Substitutions in a nanobody against a bacterial cold-shock protein

The target is a bacterial cold-shock protein: MITGTVKFFNADKGYGFITPESGGGDAFVHISAVERAGMSTLNKDQRVSYEMETDRRGKTSAVNLQAA

The starting nanobody, numbered sequentially along its chain: QVQLVESGGGLVQPGGSLRLSCVASGFTYDPKTYEIMGWFRQAPGKEREGLSRIYDGIDDYTSYSDSVKGRFTISRDNAKNTVYLQMNSLKPEDTAVYYCARGVPRSGEEYPTEYWGQGTQVTVSS

Structure prediction before any mutation:
Amino acid sequence: MITGTVKFFNADKGYGFITPESGGGDAFVHISAVERAGMSTLNKDQRVSYEMETDRRGKTSAVNLQAA
Amino acid sequence: QVQLVESGGGLVQPGGSLRLSCVASGFTYDPKTYEIMGWFRQAPGKEREGLSRIYDGIDDYTSYSDSVKGRFTISRDNAKNTVYLQMNSLKPEDTAVYYCARGVPRSGEEYPTEYWGQGTQVTVSS
Repeated sequence: MITGTVKFFNADKGYGFITPESGGGDAFVHISAVERAGMSTLNKDQRVSYEMETDRRGKTSAVNLQAA
Repeated sequence: QVQLVESGGGLVQPGGSLRLSCVASGFTYDPKTYEIMGWFRQAPGKEREGLSRIYDGIDDYTSYSDSVKGRFTISRDNAKNTVYLQMNSLKPEDTAVYYCARGVPRSGEEYPTEYWGQGTQVTVSS
């Protein structure tokens, strides 16, 4: 599990980005992962734990979100 | 330069169907980026309404507004750089200019630059 801080989440556009505490590049997060975690949205500066998943097209996103 | 061209509009009777197409060009595919394509409409005297979105690379996740859910279906053909809107059970209230839009999420931009087509007219009338 990686811990990060939500940089922003736009529920109307269905995506956001998370800045990892360990550094490196920001993680893309799609609203489907937020819904799967039982959340309706994410808030700026919210602390979350997550994993990175690469889909069959080679695109990487944050999944398995949890409150940190 | 990104360009979006809608087609497939026209006059149709209530209960009828139309399939709109949106062909995107002028961009270089980047497998590391996500793409959001969407359909919107604007009727005379009303604000533009979001109808449906499709997200590239997230199991082709789709979403629909309550006004069209169950009647409209968004789909994508990546080989043709084309997004479709299948519109069934059309009603007079669906009369509008229909637009497609493309956005590419980036971490530096909370509100990504969106590219819009010029629109295609759909008229549902007896």

All structures and outcomes here come from computation, not from experiment.

What happens when the binder takes Y34N in CDR1 and S107I in CDR3? The starting design has no reliable placement on the target, so neither old residue has assignable contacts.

Prediction: The variant ranks lower. Its placement is also uncertain, and the two effects cannot be separated.

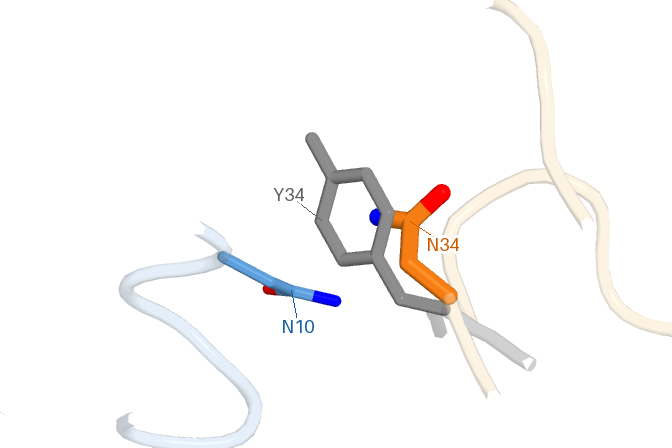
Y34N near target N10, with the old binder overlaid on the new pose, the old side chain gray, the new orange and the target blue. These views use one predicted model apiece and draw its polar contacts as dashes; the text follows the consensus of the predictions, so the two can differ.

How does P105E fare, replacing a rigid CDR3 proline of unknown contacts with an acid?

Prediction: Computed binding goes down. No trustworthy pose emerges to explain why.

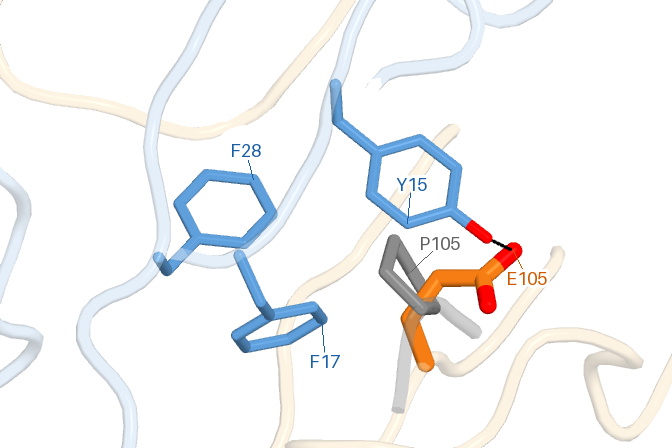
P105E with target Y15, F17 and F28.

What about Y34E with R53S in CDR2, which make the binder more negative at positions with no established partners?

Prediction: The pair is predicted to be harmful. The binder remains unsettled, and neither substitution can be singled out.

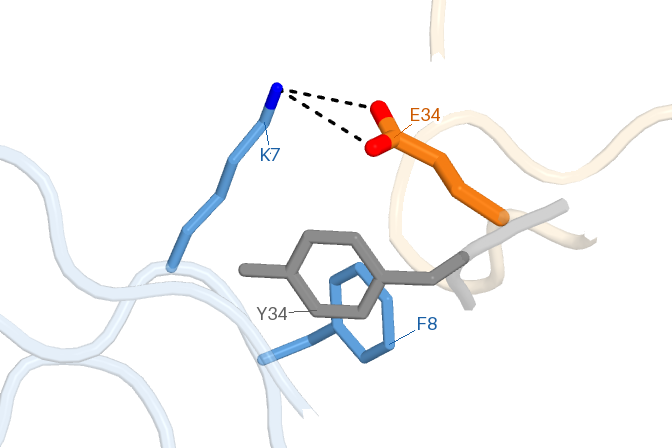
Y34E near target K7 and F8, with the old binder overlaid.

Does it matter if S107T adds just a methyl group to the unplaced CDR3 serine?

Prediction: This variant ranks lower than the start, with no dependable contacts to interpret.

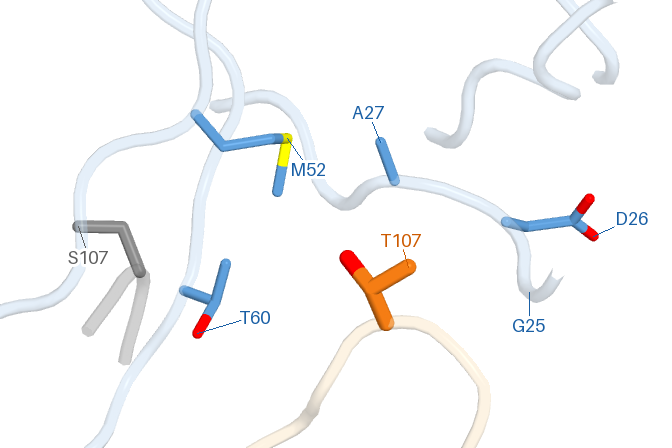
S107T near target G25, D26 and T60, with the old binder overlaid.

In CDR2, where contacts are equally undefined, what follows when I58N turns a hydrophobic side chain polar?

Prediction: The modelled interface deteriorates. Its geometry is too doubtful to suggest a cause.

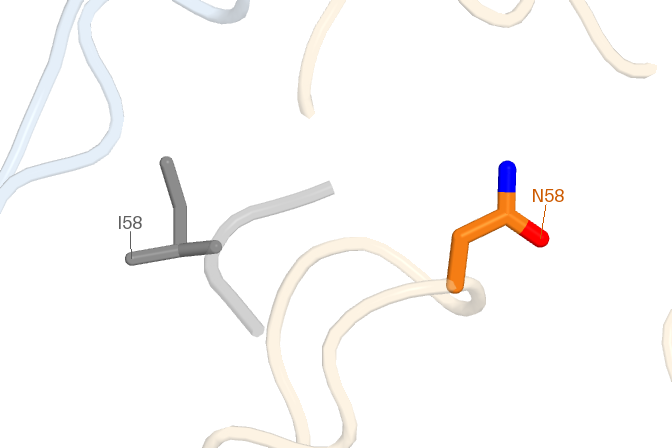
I58N, with the old binder overlaid and no target residue close enough to draw.

What if CDR1 gains one aromatic ring through P31Y and loses another through Y34I? Neither old residue has a known partner.

Prediction: Computed binding falls, and the docking stays ambiguous.

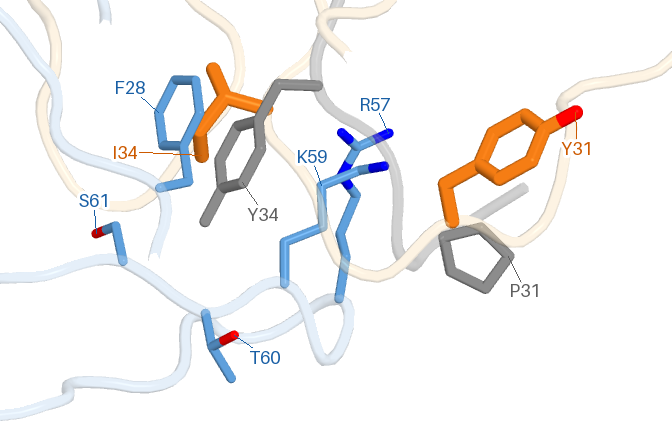
P31Y and Y34I with target F28, R57, K59 and T60.

How does S107W do, putting a bulky indole in place of that unplaced serine?

Prediction: It is predicted to be harmful, again without a credible pose. The starting sequence remains the best design so far.

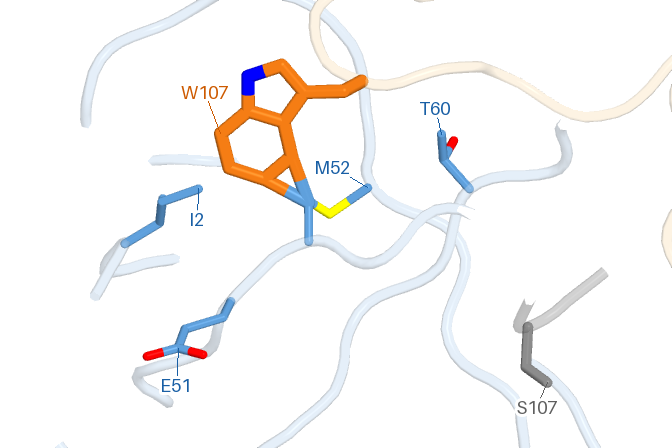
S107W near target I2, E51, M52 and T60, with the old binder overlaid.

What comes of Y61F, which removes the hydroxyl from a CDR2 tyrosine whose contacts are unresolved?

Prediction: The variant ranks lower. The model cannot place it well enough to show what the hydroxyl does.

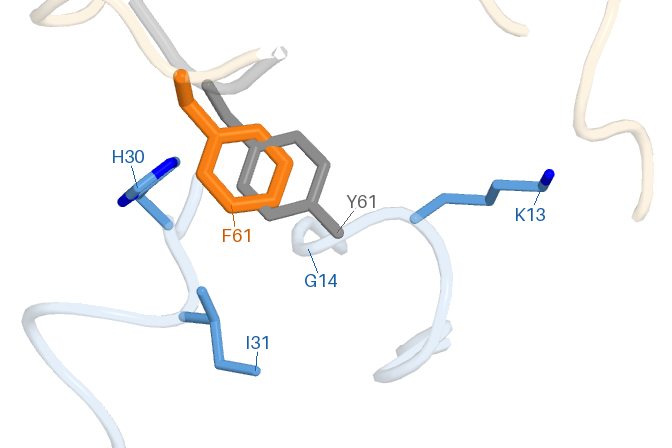
Y61F near target K13, G14, H30 and I31, with the old binder overlaid.

What happens with P105I, which swaps the unplaced CDR3 proline for a branched hydrophobic residue?

Prediction: The modelled interface improves greatly, making this the best design so far. The binder now has a defined pose, with I105 against target Y15 and F17. Cold-shock proteins use such exposed aromatics to bind single-stranded nucleic acids. Since glutamate here ranks lower than proline, the gain probably comes from covering those rings with nonpolar surface, beyond simply removing proline.

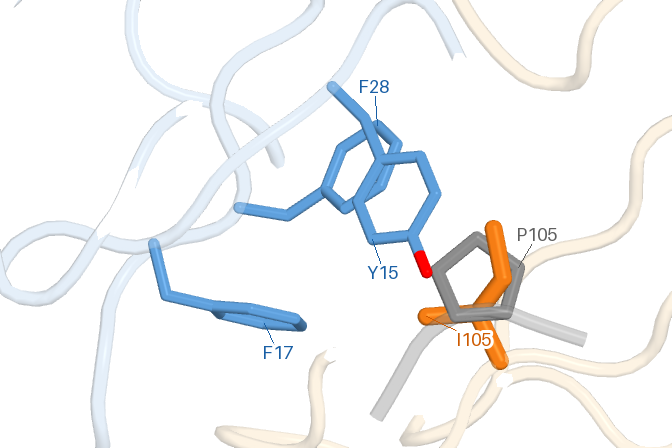
P105I with target Y15, F17 and F28.

With I105 carried forward, what do R106I and P112E do in CDR3? Binder R106 grazes target F17, and P112 rests against target K13.

Prediction: Computed binding goes down. I106 still only grazes F17, while E112 forms a salt bridge with K13. Binder Y34 and S107 gain packing against F17, but binder Y61 loses its hydrogen bond to target E35. These contacts do not clearly explain the drop, though the loop may miss the proline's stiffness.

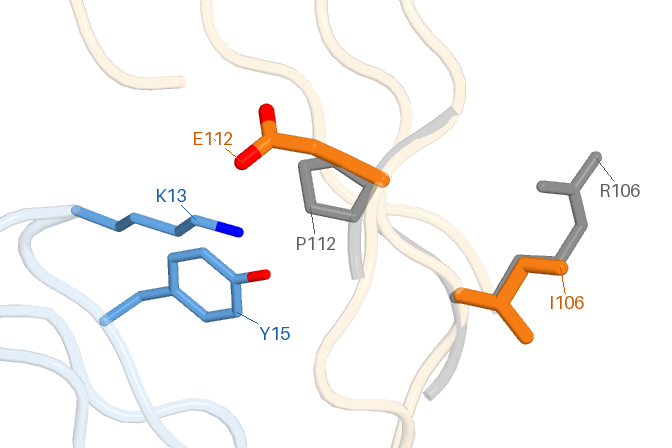
R106I and P112E with target K13 and Y15.

What is the effect of Y29F in CDR1? The tyrosine lies against target R57 and K59 and hydrogen-bonds to the backbone of R57.

Prediction: The substitution is predicted to be harmless, ranking about the same, and is not kept. F29 preserves the packing without the hydrogen bond, and binder Y55 loses contact with target G14. The ring, suited to the long carbon stems of arginine and lysine, seems to matter more than its hydroxyl.

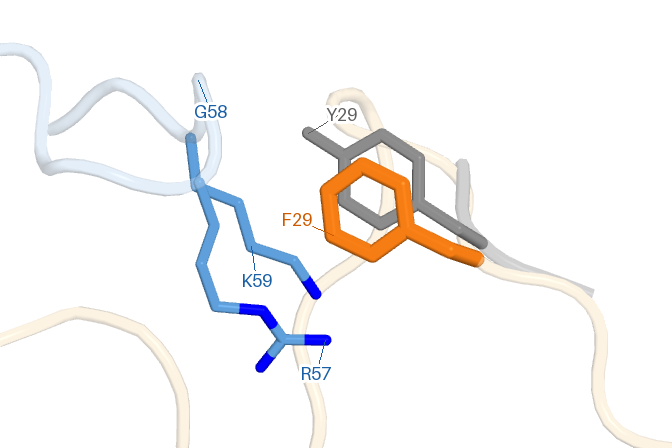
Y29F with target R57, G58 and K59.

How about D56V in CDR2 with G108S in CDR3? Binder D56 forms salt bridges with target R57 and K59, and the backbone of G108 hydrogen-bonds to target K7.

Prediction: The modelled interface deteriorates. V56 hardly reaches R57, and binder Y55 loses its hydrogen bond to the backbone of target K13. S108 hydrogen-bonds to target K7 and D26 and packs against F17 and D26, while binder E109 and P112 gain contacts with target Y15, and E114 with K13. Losing the acid at 56 plausibly outweighs these gains, although neither substitution is tested alone.

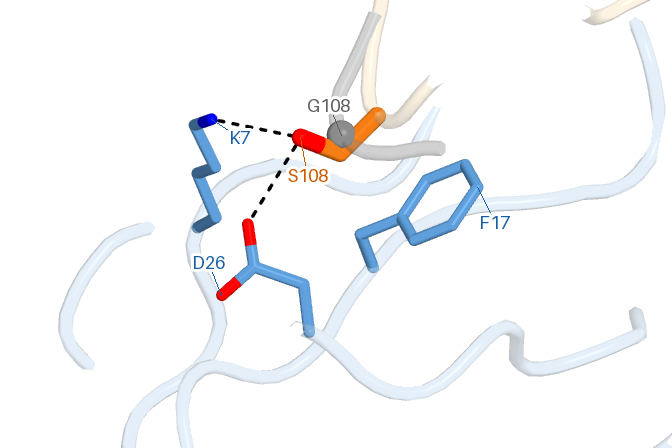
G108S with target K7, F17 and D26.

What if CDR3 takes two charges, S107R and Y111D? Binder S107 only brushes target F17 and D26, and Y111 only brushes target Y15.

Prediction: Computed binding goes up, and both substitutions join the best design so far. R107 lies along target F17, G25 and D26, and D111 forms a salt bridge with target K13. Binder Y55 loses its contact with target G14, and Y61 its hydrogen bond to target E35. Arginine's reach and aspartate's complementary charge probably turn marginal contacts into useful ones, but the credit belongs to the pair.

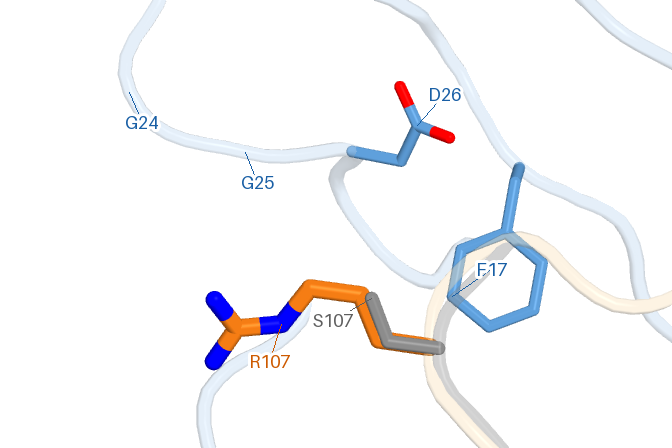
S107R with target F17, G24, G25 and D26.

Back in CDR1, how do Y29N and T33W fare? Binder Y29 still packs against target R57 and K59 and hydrogen-bonds to the R57 backbone, while the backbone of T33 hydrogen-bonds to K59.

Prediction: The variant ranks lower. N29 makes only glancing contact with R57 and K59, and W33 keeps the backbone bond without adding anything. Given that phenylalanine is tolerated at 29, the missing ring is the likelier cause, though tryptophan's bulk may contribute.

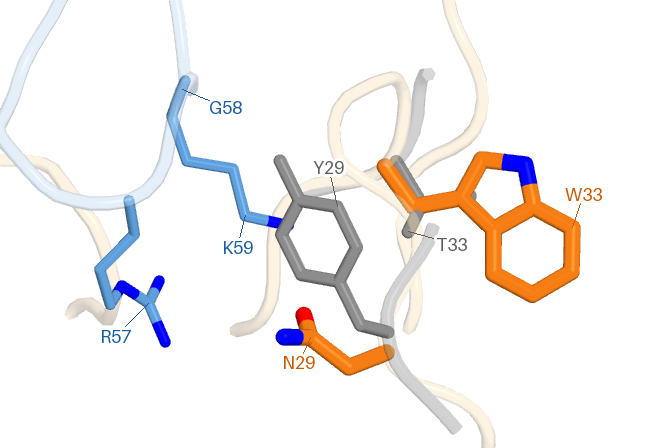
Y29N and T33W with target R57, G58 and K59.

What does one extra methylene do in D30E? This CDR1 aspartate hydrogen-bonds to target K59 through its backbone.

Prediction: The substitution is predicted to be harmful. E30 keeps that bond, binder T33 gains a hydrogen bond to K59, and binder Y55 regains contact with target G14, so the contacts leave the decline unexplained.

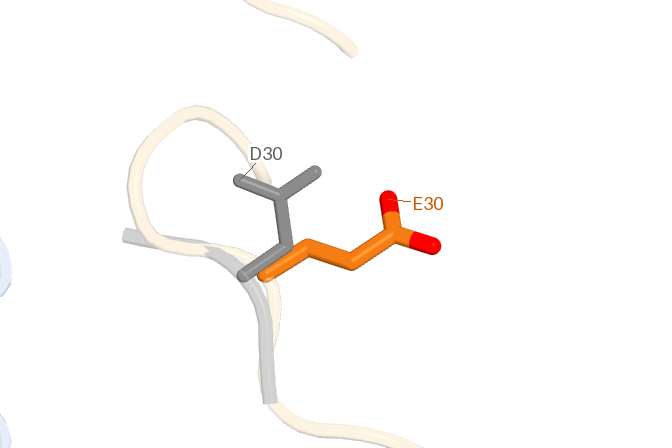
D30E, with no target residue close enough to draw.

What happens if I105P restores the original proline, now that binder R107 and D111 are present? The isoleucine sits against target Y15 and F17.

Prediction: Computed binding drops sharply, and the binder no longer has a reliable pose. The other CDR3 substitutions apparently cannot replace isoleucine's packing, and proline may also constrain the loop unfavorably.

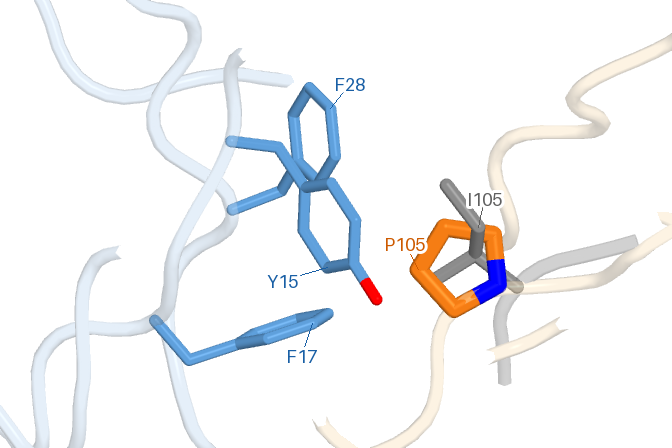
I105P with target Y15, F17 and F28.

The best design overall carries P105I, S107R and Y111D, ranks far higher than the start and has a confidently predicted interface: QVQLVESGGGLVQPGGSLRLSCVASGFTYDPKTYEIMGWFRQAPGKEREGLSRIYDGIDDYTSYSDSVKGRFTISRDNAKNTVYLQMNSLKPEDTAVYYCARGVIRRGEEDPTEYWGQGTQVTVSS

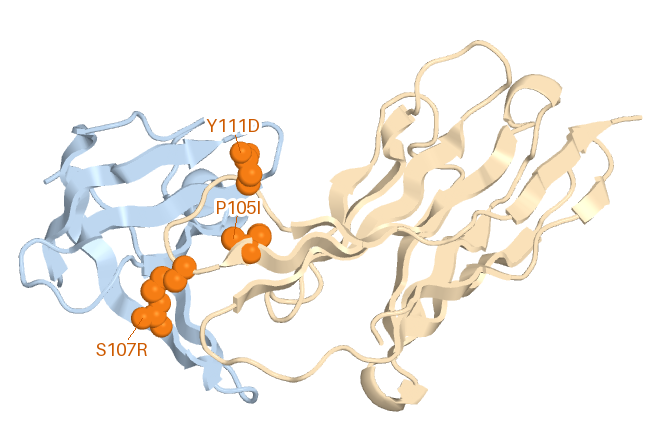
The final complex, with the target pale blue, the binder pale orange and the side chains that differ from the start as orange spheres.

So what does this target want from a binder? Above all, the predictions favor nonpolar cover for its aromatic patch. Binder I105 on target Y15 and F17 has the strongest support, and in the final model it is joined by binder I36 on Y15 and Y34 on F17 and F28. Binder Y55, I58 and Y61 gather around target H30.

Around that core, the predictions favor an aromatic ring at binder position 29 against target R57 and K59, an acid at 56 facing R57, and arginine at 107 together with aspartate at 111, which reach target D26 and K13 respectively. The evidence for these charged residues comes only from paired substitutions.

They disfavor proline or glutamate at 105, glutamate at 30, and the pairs that remove the ring at 29 or the acid at 56. Extra contacts alone are a poor guide, since a variant can gain a salt bridge or a hydrogen bond and still rank lower.